The starting design is a 124-residue nanobody that sits on a mostly helical face of its target, an LpdD-like chaperone-like domain-containing protein from Propionispora. All structures here are models, and every effect on binding is a computed estimate with no experimental test behind it.

Target: MKTIELTKGSGRTKVTLICDRMGTGLVVRIFNEAEHIGAVAVGEYDHAHERASCSLINRLGHKDDVIALPVAHRIARKTKNPVCVIAGVHLDNITPSEISVLTYGYEKLVDEMLGMLEAGVI

Starting nanobody: QVQLVESGGGLVQTGDSLRLSCAASGRTSYLYSMGWFRQAPGKERELVAAIRLLSGITYYADFAKGRFTISRDNAKNMLYLRMSSLKPEDTAVYYCAASVEFPGWSDEDEYDYWGQGTQVTVSS

Backbone model:
Amino acid sequence: MKTIELTKGSGRTKVTLICDRMGTGLVVRIFNEAEHIGAVAVGEYDHAHERASCSLINRLGHKDDVIALPVAHRIARKTKNPVCVIAGVHLDNITPSEISVLTYGYEKLVDEMLGMLEAGVI
Amino acid sequence: QVQLVESGGGLVQTGDSLRLSCAASGRTSYLYSMGWFRQAPGKERELVAAIRLLSGITYYADFAKGRFTISRDNAKNMLYLRMSSLKPEDTAVYYCAASVEFPGWSDEDEYDYWGQGTQVTVSS
Repeated sequence: MKTIELTKGSGRTKVTLICDRMGTGLVVRIFNEAEHIGAVAVGEYDHAHERASCSLINRLGHKDDVIALPVAHRIARKTKNPVCVIAGVHLDNITPSEISVLTYGYEKLVDEMLGMLEAGVI
Repeated sequence: QVQLVESGGGLVQTGDSLRLSCAASGRTSYLYSMGWFRQAPGKERELVAAIRLLSGITYYADFAKGRFTISRDNAKNMLYLRMSSLKPEDTAVYYCAASVEFPGWSDEDEYDYWGQGTQVTVSS
């Protein structure tokens, strides 16, 4: 089993995704240099209703659920398997431009990871 | 569950402006993306513009650039499309769509919720 490690951006907006397989499911971490456990989301696919369902744990004072929840939902929907997403991204005094770059970054990393899974890399 | 209701459509003349609104209700706190699509008679539905609700990142179809502006009011759960310099070819039913994820901007099968549409007719 291979670990996928992907990085996007530079400086303050650099973001990393690490994906590991756990049984039929995935454990996915999304973080920057200020890595921490900010939010945890578990996604699963409801085959009967053909949709993903997610549960979220958000730590006090953290807004990483903005990342964890949509990422978990997308991965569960695309893979139709369970996923645990751990998000830990923090920037002091973040600007609107930096939010845009970070958001683009983790969205791209997730879709790159999904492409690698489809191709059988992991 | 999320319900989307469009309003603001109507009959206007070439060169006019119009603002469409979309009210989202229900379990809206989990919405991540919203967008406007349109479908002219006999044509396939196409993206007009889309937005990531929290980051504010937007995307516009080529025909919309410079003429249309997507915006949102997260506190009111409202999505807007300001259309200016309207042309007869903008005549279509306009649909509001929403997703709890980050779909490819024009990938309509990845948008989870859809309104029933509002008609915009632009006369010569």

Numbering is sequential along each chain, not by an antibody scheme. In CDR1, Y30 rests on target L69, while Y32 lies against target P70 and hydrogen bonds to target Y106 and E107. In CDR2, R52 pairs with target E107, and L54, S55 and I57 cover target V66, S100 and T103. CDR3 puts V100 on target H73, sets F102 between two helices, and presents E101 and E110 to a basic patch formed by target R74, R77 and K78.

## Trial 1: positions 100 and 104

CDR3 takes two changes, V to L at position 100 and G to D at position 104. The valine rests on target H73, and the glycine has no consistent contact. Predicted affinity is higher, and this becomes the current lead.

Leucine still lies on H73, and the aspartate grazes target R74. Binder D112 takes over from binder E110 in the salt bridge to target R77. Extra negative charge beside the basic patch may help, as may the longer leucine, but their effects cannot be separated.

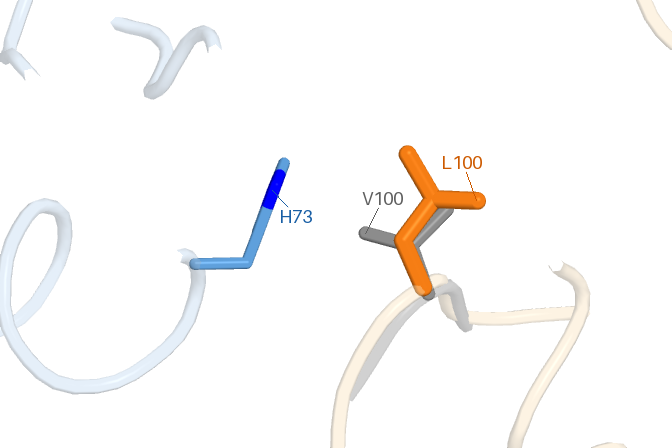
V to L at position 100 beside target H73, with the old side chain gray, the new one orange and the target blue. In every panel, a dashed line is a polar contact in that particular model; some don't hold up in repeat predictions, and the text doesn't count them.

## Trial 2: position 55

The change is S to D at position 55 in CDR2. In the current lead, this serine packs against target T103 and makes a backbone hydrogen bond with target S100. The variant is less likely to bind, by the model, and is dropped.

Aspartate hydrogen bonds to S100, but the backbone bond and its packing on T103 are gone. A small, neutral residue probably fits these uncharged neighbors better.

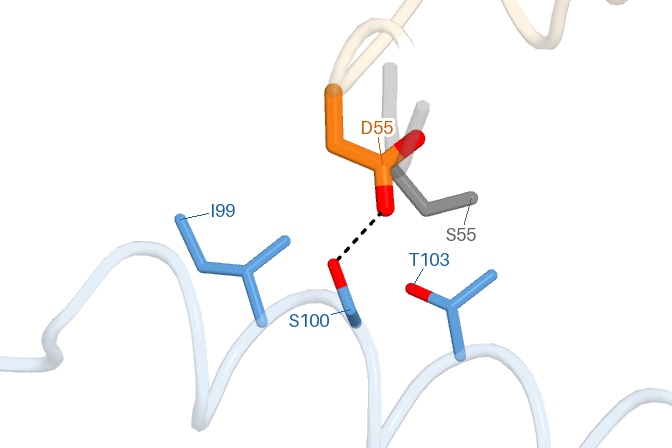
S to D at position 55, with target I99, S100 and T103.

## Trial 3: position 102

Next comes F to Y at position 102. This CDR3 phenylalanine nestles among target P70, V71, R74, E107 and V110, with a backbone hydrogen bond to R74. The change is predicted to be severely damaging.

The model cannot place the variant reliably, so there are no new contacts to read. Tyrosine adds only a hydroxyl, which suggests a snug site with little room for a polar group.

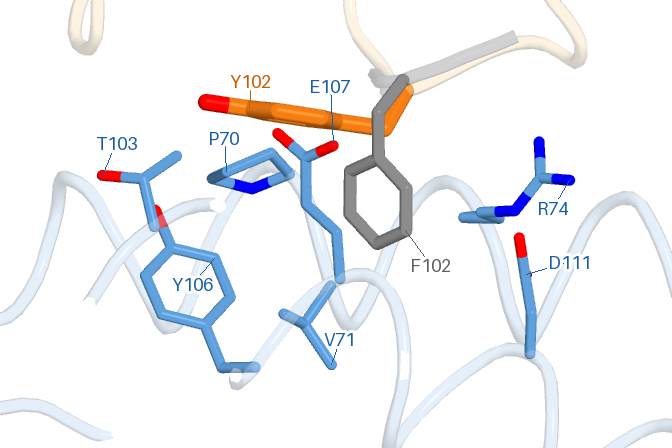
F to Y at position 102, overlaid on the earlier pose with target P70, V71, R74, T103, Y106, E107 and D111.

## Trial 4: positions 32 and 99

This trial combines Y to D at position 32 with S to T at position 99. The CDR1 tyrosine packs on target P70 and E107 and hydrogen bonds to target Y106 and E107, while the CDR3 serine only brushes target R77. Predicted affinity is far lower.

No dependable binding geometry emerges. Aspartate would remove the ring and bring a negative charge near E107, a plausible cause, though the threonine may contribute.

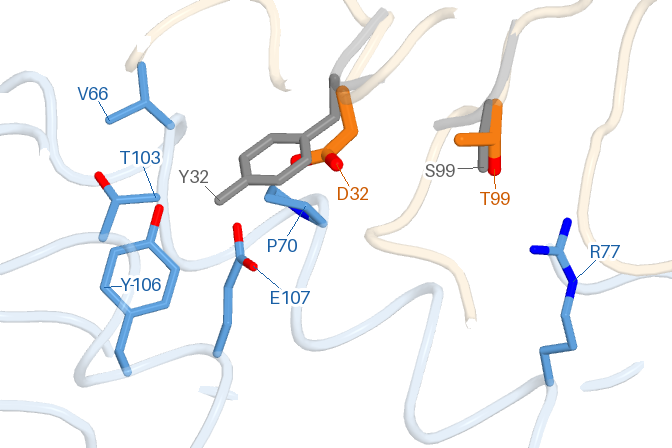
Y to D at position 32 and S to T at position 99, overlaid on the earlier pose with target V66, P70, R77, T103, Y106 and E107.

## Trial 5: positions 30 and 99

Here the changes are Y to I at position 30, where the tyrosine leans on target L69, and S to E at position 99, where the serine skims target R77. By the model, the pair is much less likely to bind.

Its placement is uncertain. An acid near R77 looks reasonable on charge alone, but glutamate might crowd the loop, or isoleucine might cover L69 poorly. Either could be responsible.

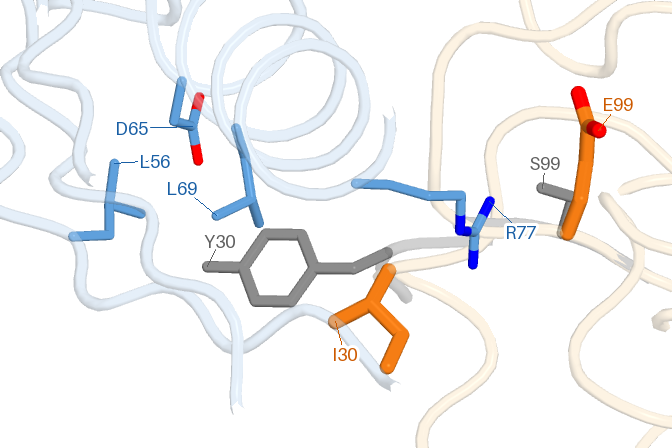
Y to I at position 30 and S to E at position 99, overlaid on the earlier pose with target L56, D65, L69 and R77.

## Trial 6: position 32

Y to L at position 32 is tried alone, replacing the ring that contacts target P70, Y106 and E107. Predicted affinity falls sharply.

The model finds no convincing complex. Leucine is hydrophobic, but it is shorter and cannot make the tyrosine's side-chain hydrogen bonds. The site appears to need reach and a polar tip as well as packing.

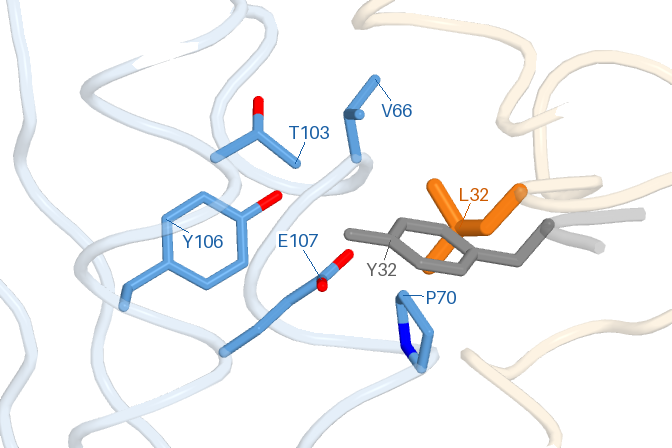
Y to L at position 32, with target V66, P70, T103, Y106 and E107.

## Trial 7: positions 57 and 104

I to E at position 57 accompanies D to R at position 104. The isoleucine sits on target S100, and the aspartate just reaches target R74. Together they are predicted to be highly damaging.

Without a trustworthy pose, the cause stays open. Glutamate puts a charge at a packing contact, and arginine could be repelled by the basic patch.

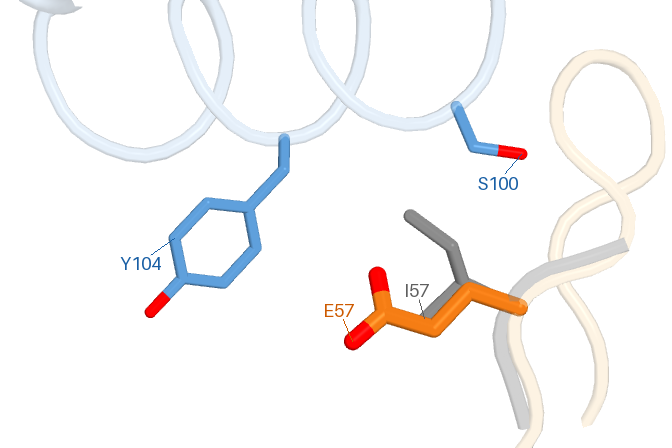
I to E at position 57, overlaid on the earlier pose with target S100 and Y104.

## Trial 8: positions 52 and 100

The changes are R to L at position 52 and L to F at position 100. The arginine forms a salt bridge with target E107, and the leucine packs on target H73. This variant is far less likely to bind, by the model.

Its orientation is unresolved. Losing the salt bridge could be costly, and phenylalanine could be too bulky beside H73, but neither is tested alone.

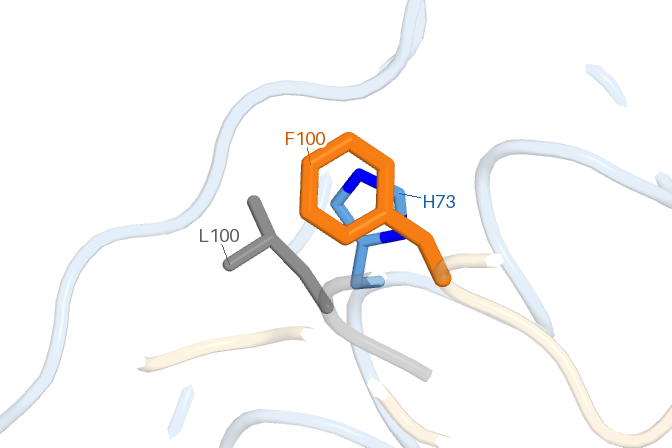
L to F at position 100, with target H73.

## Trial 9: positions 99 and 101

CDR3 receives S to G at position 99 and E to G at position 101. The serine lightly touches target R77. The glutamate packs on target P70, H73, R74 and R77 and forms salt bridges with both arginines. The pair is predicted to be tolerated, with about the same outcome as the current lead, which stays in place.

Binder G99 has no lasting contact, and G101 only skims P70 and H73. However, binder D104 now forms salt bridges with target R74 and K78, and Y30 reaches target L56. One acid seems able to cover for another at this patch.

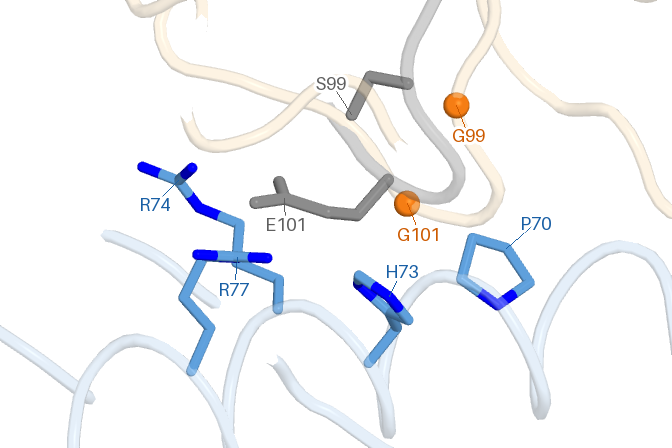
E to G at position 101 and S to G at position 99, with target P70, H73, R74 and R77.

## Trial 10: positions 32 and 54

Y to H at position 32 is paired with L to I at position 54. The tyrosine engages target P70, Y106 and E107, and the leucine rests on target V66. Predicted affinity is lower, so neither is kept.

Isoleucine still meets V66. Histidine retains the P70 packing and the hydrogen bond to E107, but loses the Y106 bond and the packing on E107. It looks like a partial substitute for tyrosine, although the isoleucine may share the cost.

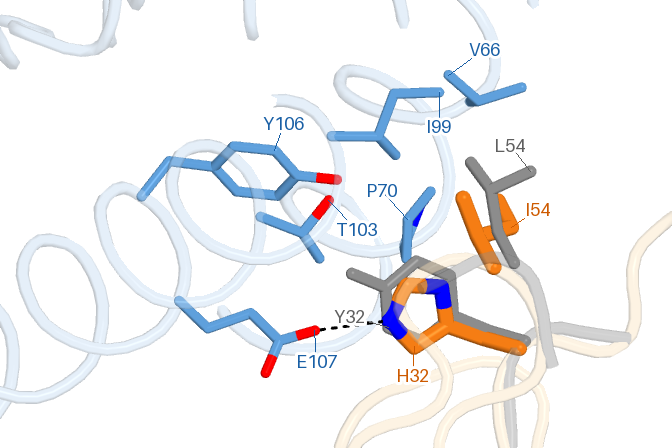
Y to H at position 32 and L to I at position 54, with target V66, P70, I99, T103, Y106 and E107.

## Trial 11: position 29

The change is S to L at position 29, a CDR1 serine that makes no regular contact with the target. It is predicted to be advantageous and joins the current lead.

Leucine makes no regular contact either, so the interface does not explain the gain. An effect on loop shape is possible but speculative.

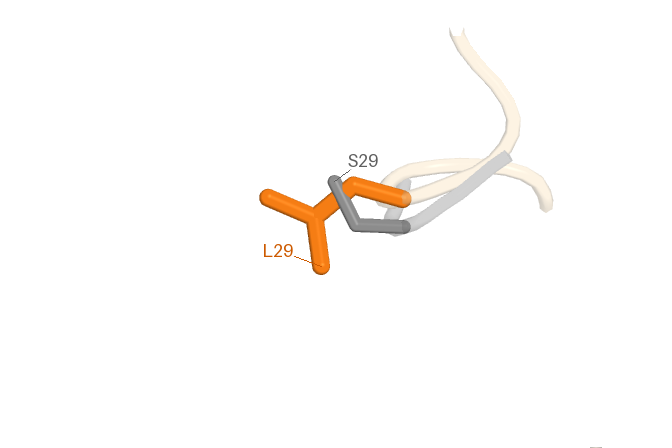
S to L at position 29, with no target residue near enough to draw.

## Trial 12: position 102

F to H at position 102 replaces the ring surrounded by target P70, V71, R74, E107 and V110. By the model, the nanobody becomes much less likely to bind.

No reliable pose results. Histidine is smaller than phenylalanine and tyrosine is larger, yet both are more polar, pointing to a preference for a nonpolar ring.

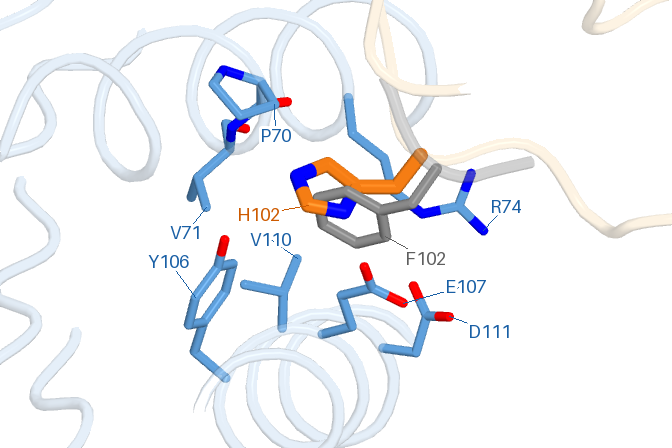
F to H at position 102, overlaid on the earlier pose with target P70, V71, R74, Y106, E107, V110 and D111.

## Trial 13: positions 32 and 103

Y to L at position 32 returns, together with P to V at position 103 in CDR3. The tyrosine contacts target P70, Y106 and E107, while the proline grazes target R74. Predicted affinity drops steeply.

The complex is poorly defined. Leucine alone had a similar effect in trial 6, so this says little about the valine.

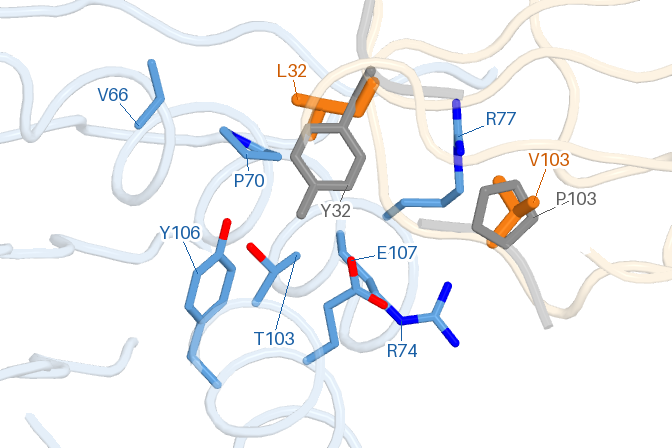
Y to L at position 32 and P to V at position 103, overlaid on the earlier pose with target V66, P70, R74, R77, T103, Y106 and E107.

## Trial 14: position 32

Y to L at position 32 is now tried alone on the lead carrying binder L29, again replacing the partner of target P70, Y106 and E107. The change is predicted to be very damaging.

The model again settles on no clear pose. Whatever L29 contributes, it apparently cannot offset the missing tyrosine.

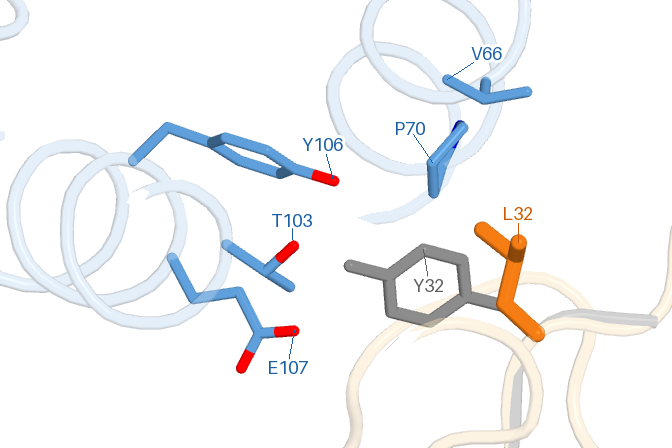
Y to L at position 32, overlaid on the earlier pose with target V66, P70, T103, Y106 and E107.

## Trial 15: position 101

E to D at position 101 shortens the acid that lies along target P70, H73, R74 and R77 and pairs with both arginines. The result is more likely to bind, by the model, and becomes the current lead.

Aspartate gives up packing on R77 but keeps both salt bridges, adding hydrogen bonds to H73 and the backbone of R74. Since the glycine pair was tolerated, an acid here seems optional, but a shorter, better-placed one may contribute more.

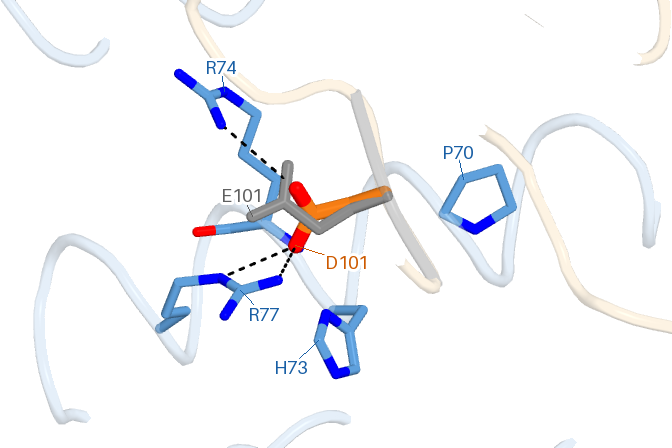
E to D at position 101, with target P70, H73, R74 and R77.

## Trial 16: positions 55 and 103

S to V at position 55 comes with P to I at position 103. The serine packs on target S100 and T103, with a backbone hydrogen bond to S100, and the proline brushes target R74. Predicted affinity is lower, and both are discarded.

Valine keeps only the T103 contact, isoleucine still just brushes R74, and binder L54 leaves target V66. Binder D104 gains a salt bridge to R74 but approaches the like-charged target D111. As in trial 2, the backbone bond to S100 disappears, which may matter, though replacing the proline could also unsettle CDR3.

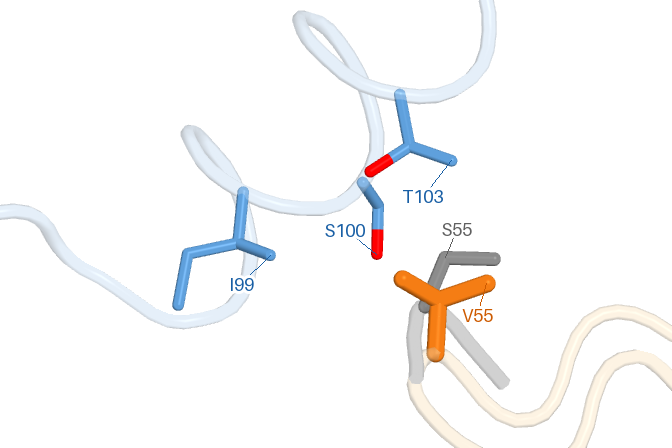
S to V at position 55, with target I99, S100 and T103.

## The final design and what the target wants

The best design is the one from trial 15. It carries S to L at position 29, V to L at position 100, E to D at position 101 and G to D at position 104. Its modeled interface is confident, and its predicted affinity is far higher than the starting design's.

Final nanobody: QVQLVESGGGLVQTGDSLRLSCAASGRTLYLYSMGWFRQAPGKERELVAAIRLLSGITYYADFAKGRFTISRDNAKNMLYLRMSSLKPEDTAVYYCAASLDFPDWSDEDEYDYWGQGTQVTVSS

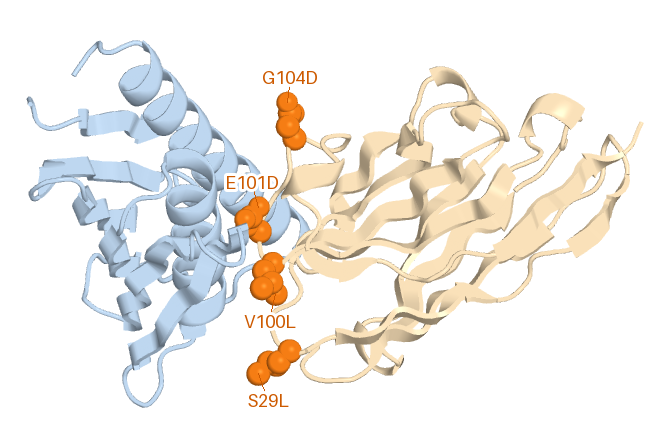
The final complex, with the target pale blue, the binder pale orange and the changed side chains as orange spheres.

The predictions favor two aromatic anchors on the binder: a nonpolar phenylalanine at 102 between the helices, and a tyrosine at 32 that covers target P70 and hydrogen bonds to target Y106 and E107. They also favor acids facing target R74, R77 and K78, supplied by binder D101, E110 and D112, with D104 nearby. Serine is preferred at binder position 55, and leucine at 29 helps for no visible reason.

Binder Y30, R52, L54, I57 and L100 complete the interface with packing and a salt bridge to target E107. They are sensible to keep, though the evidence comes only from paired changes. Going by the predictions, avoid polar rings at binder position 102, shorter side chains at 32 and an acid at 55, and be wary of positive charge facing the basic patch.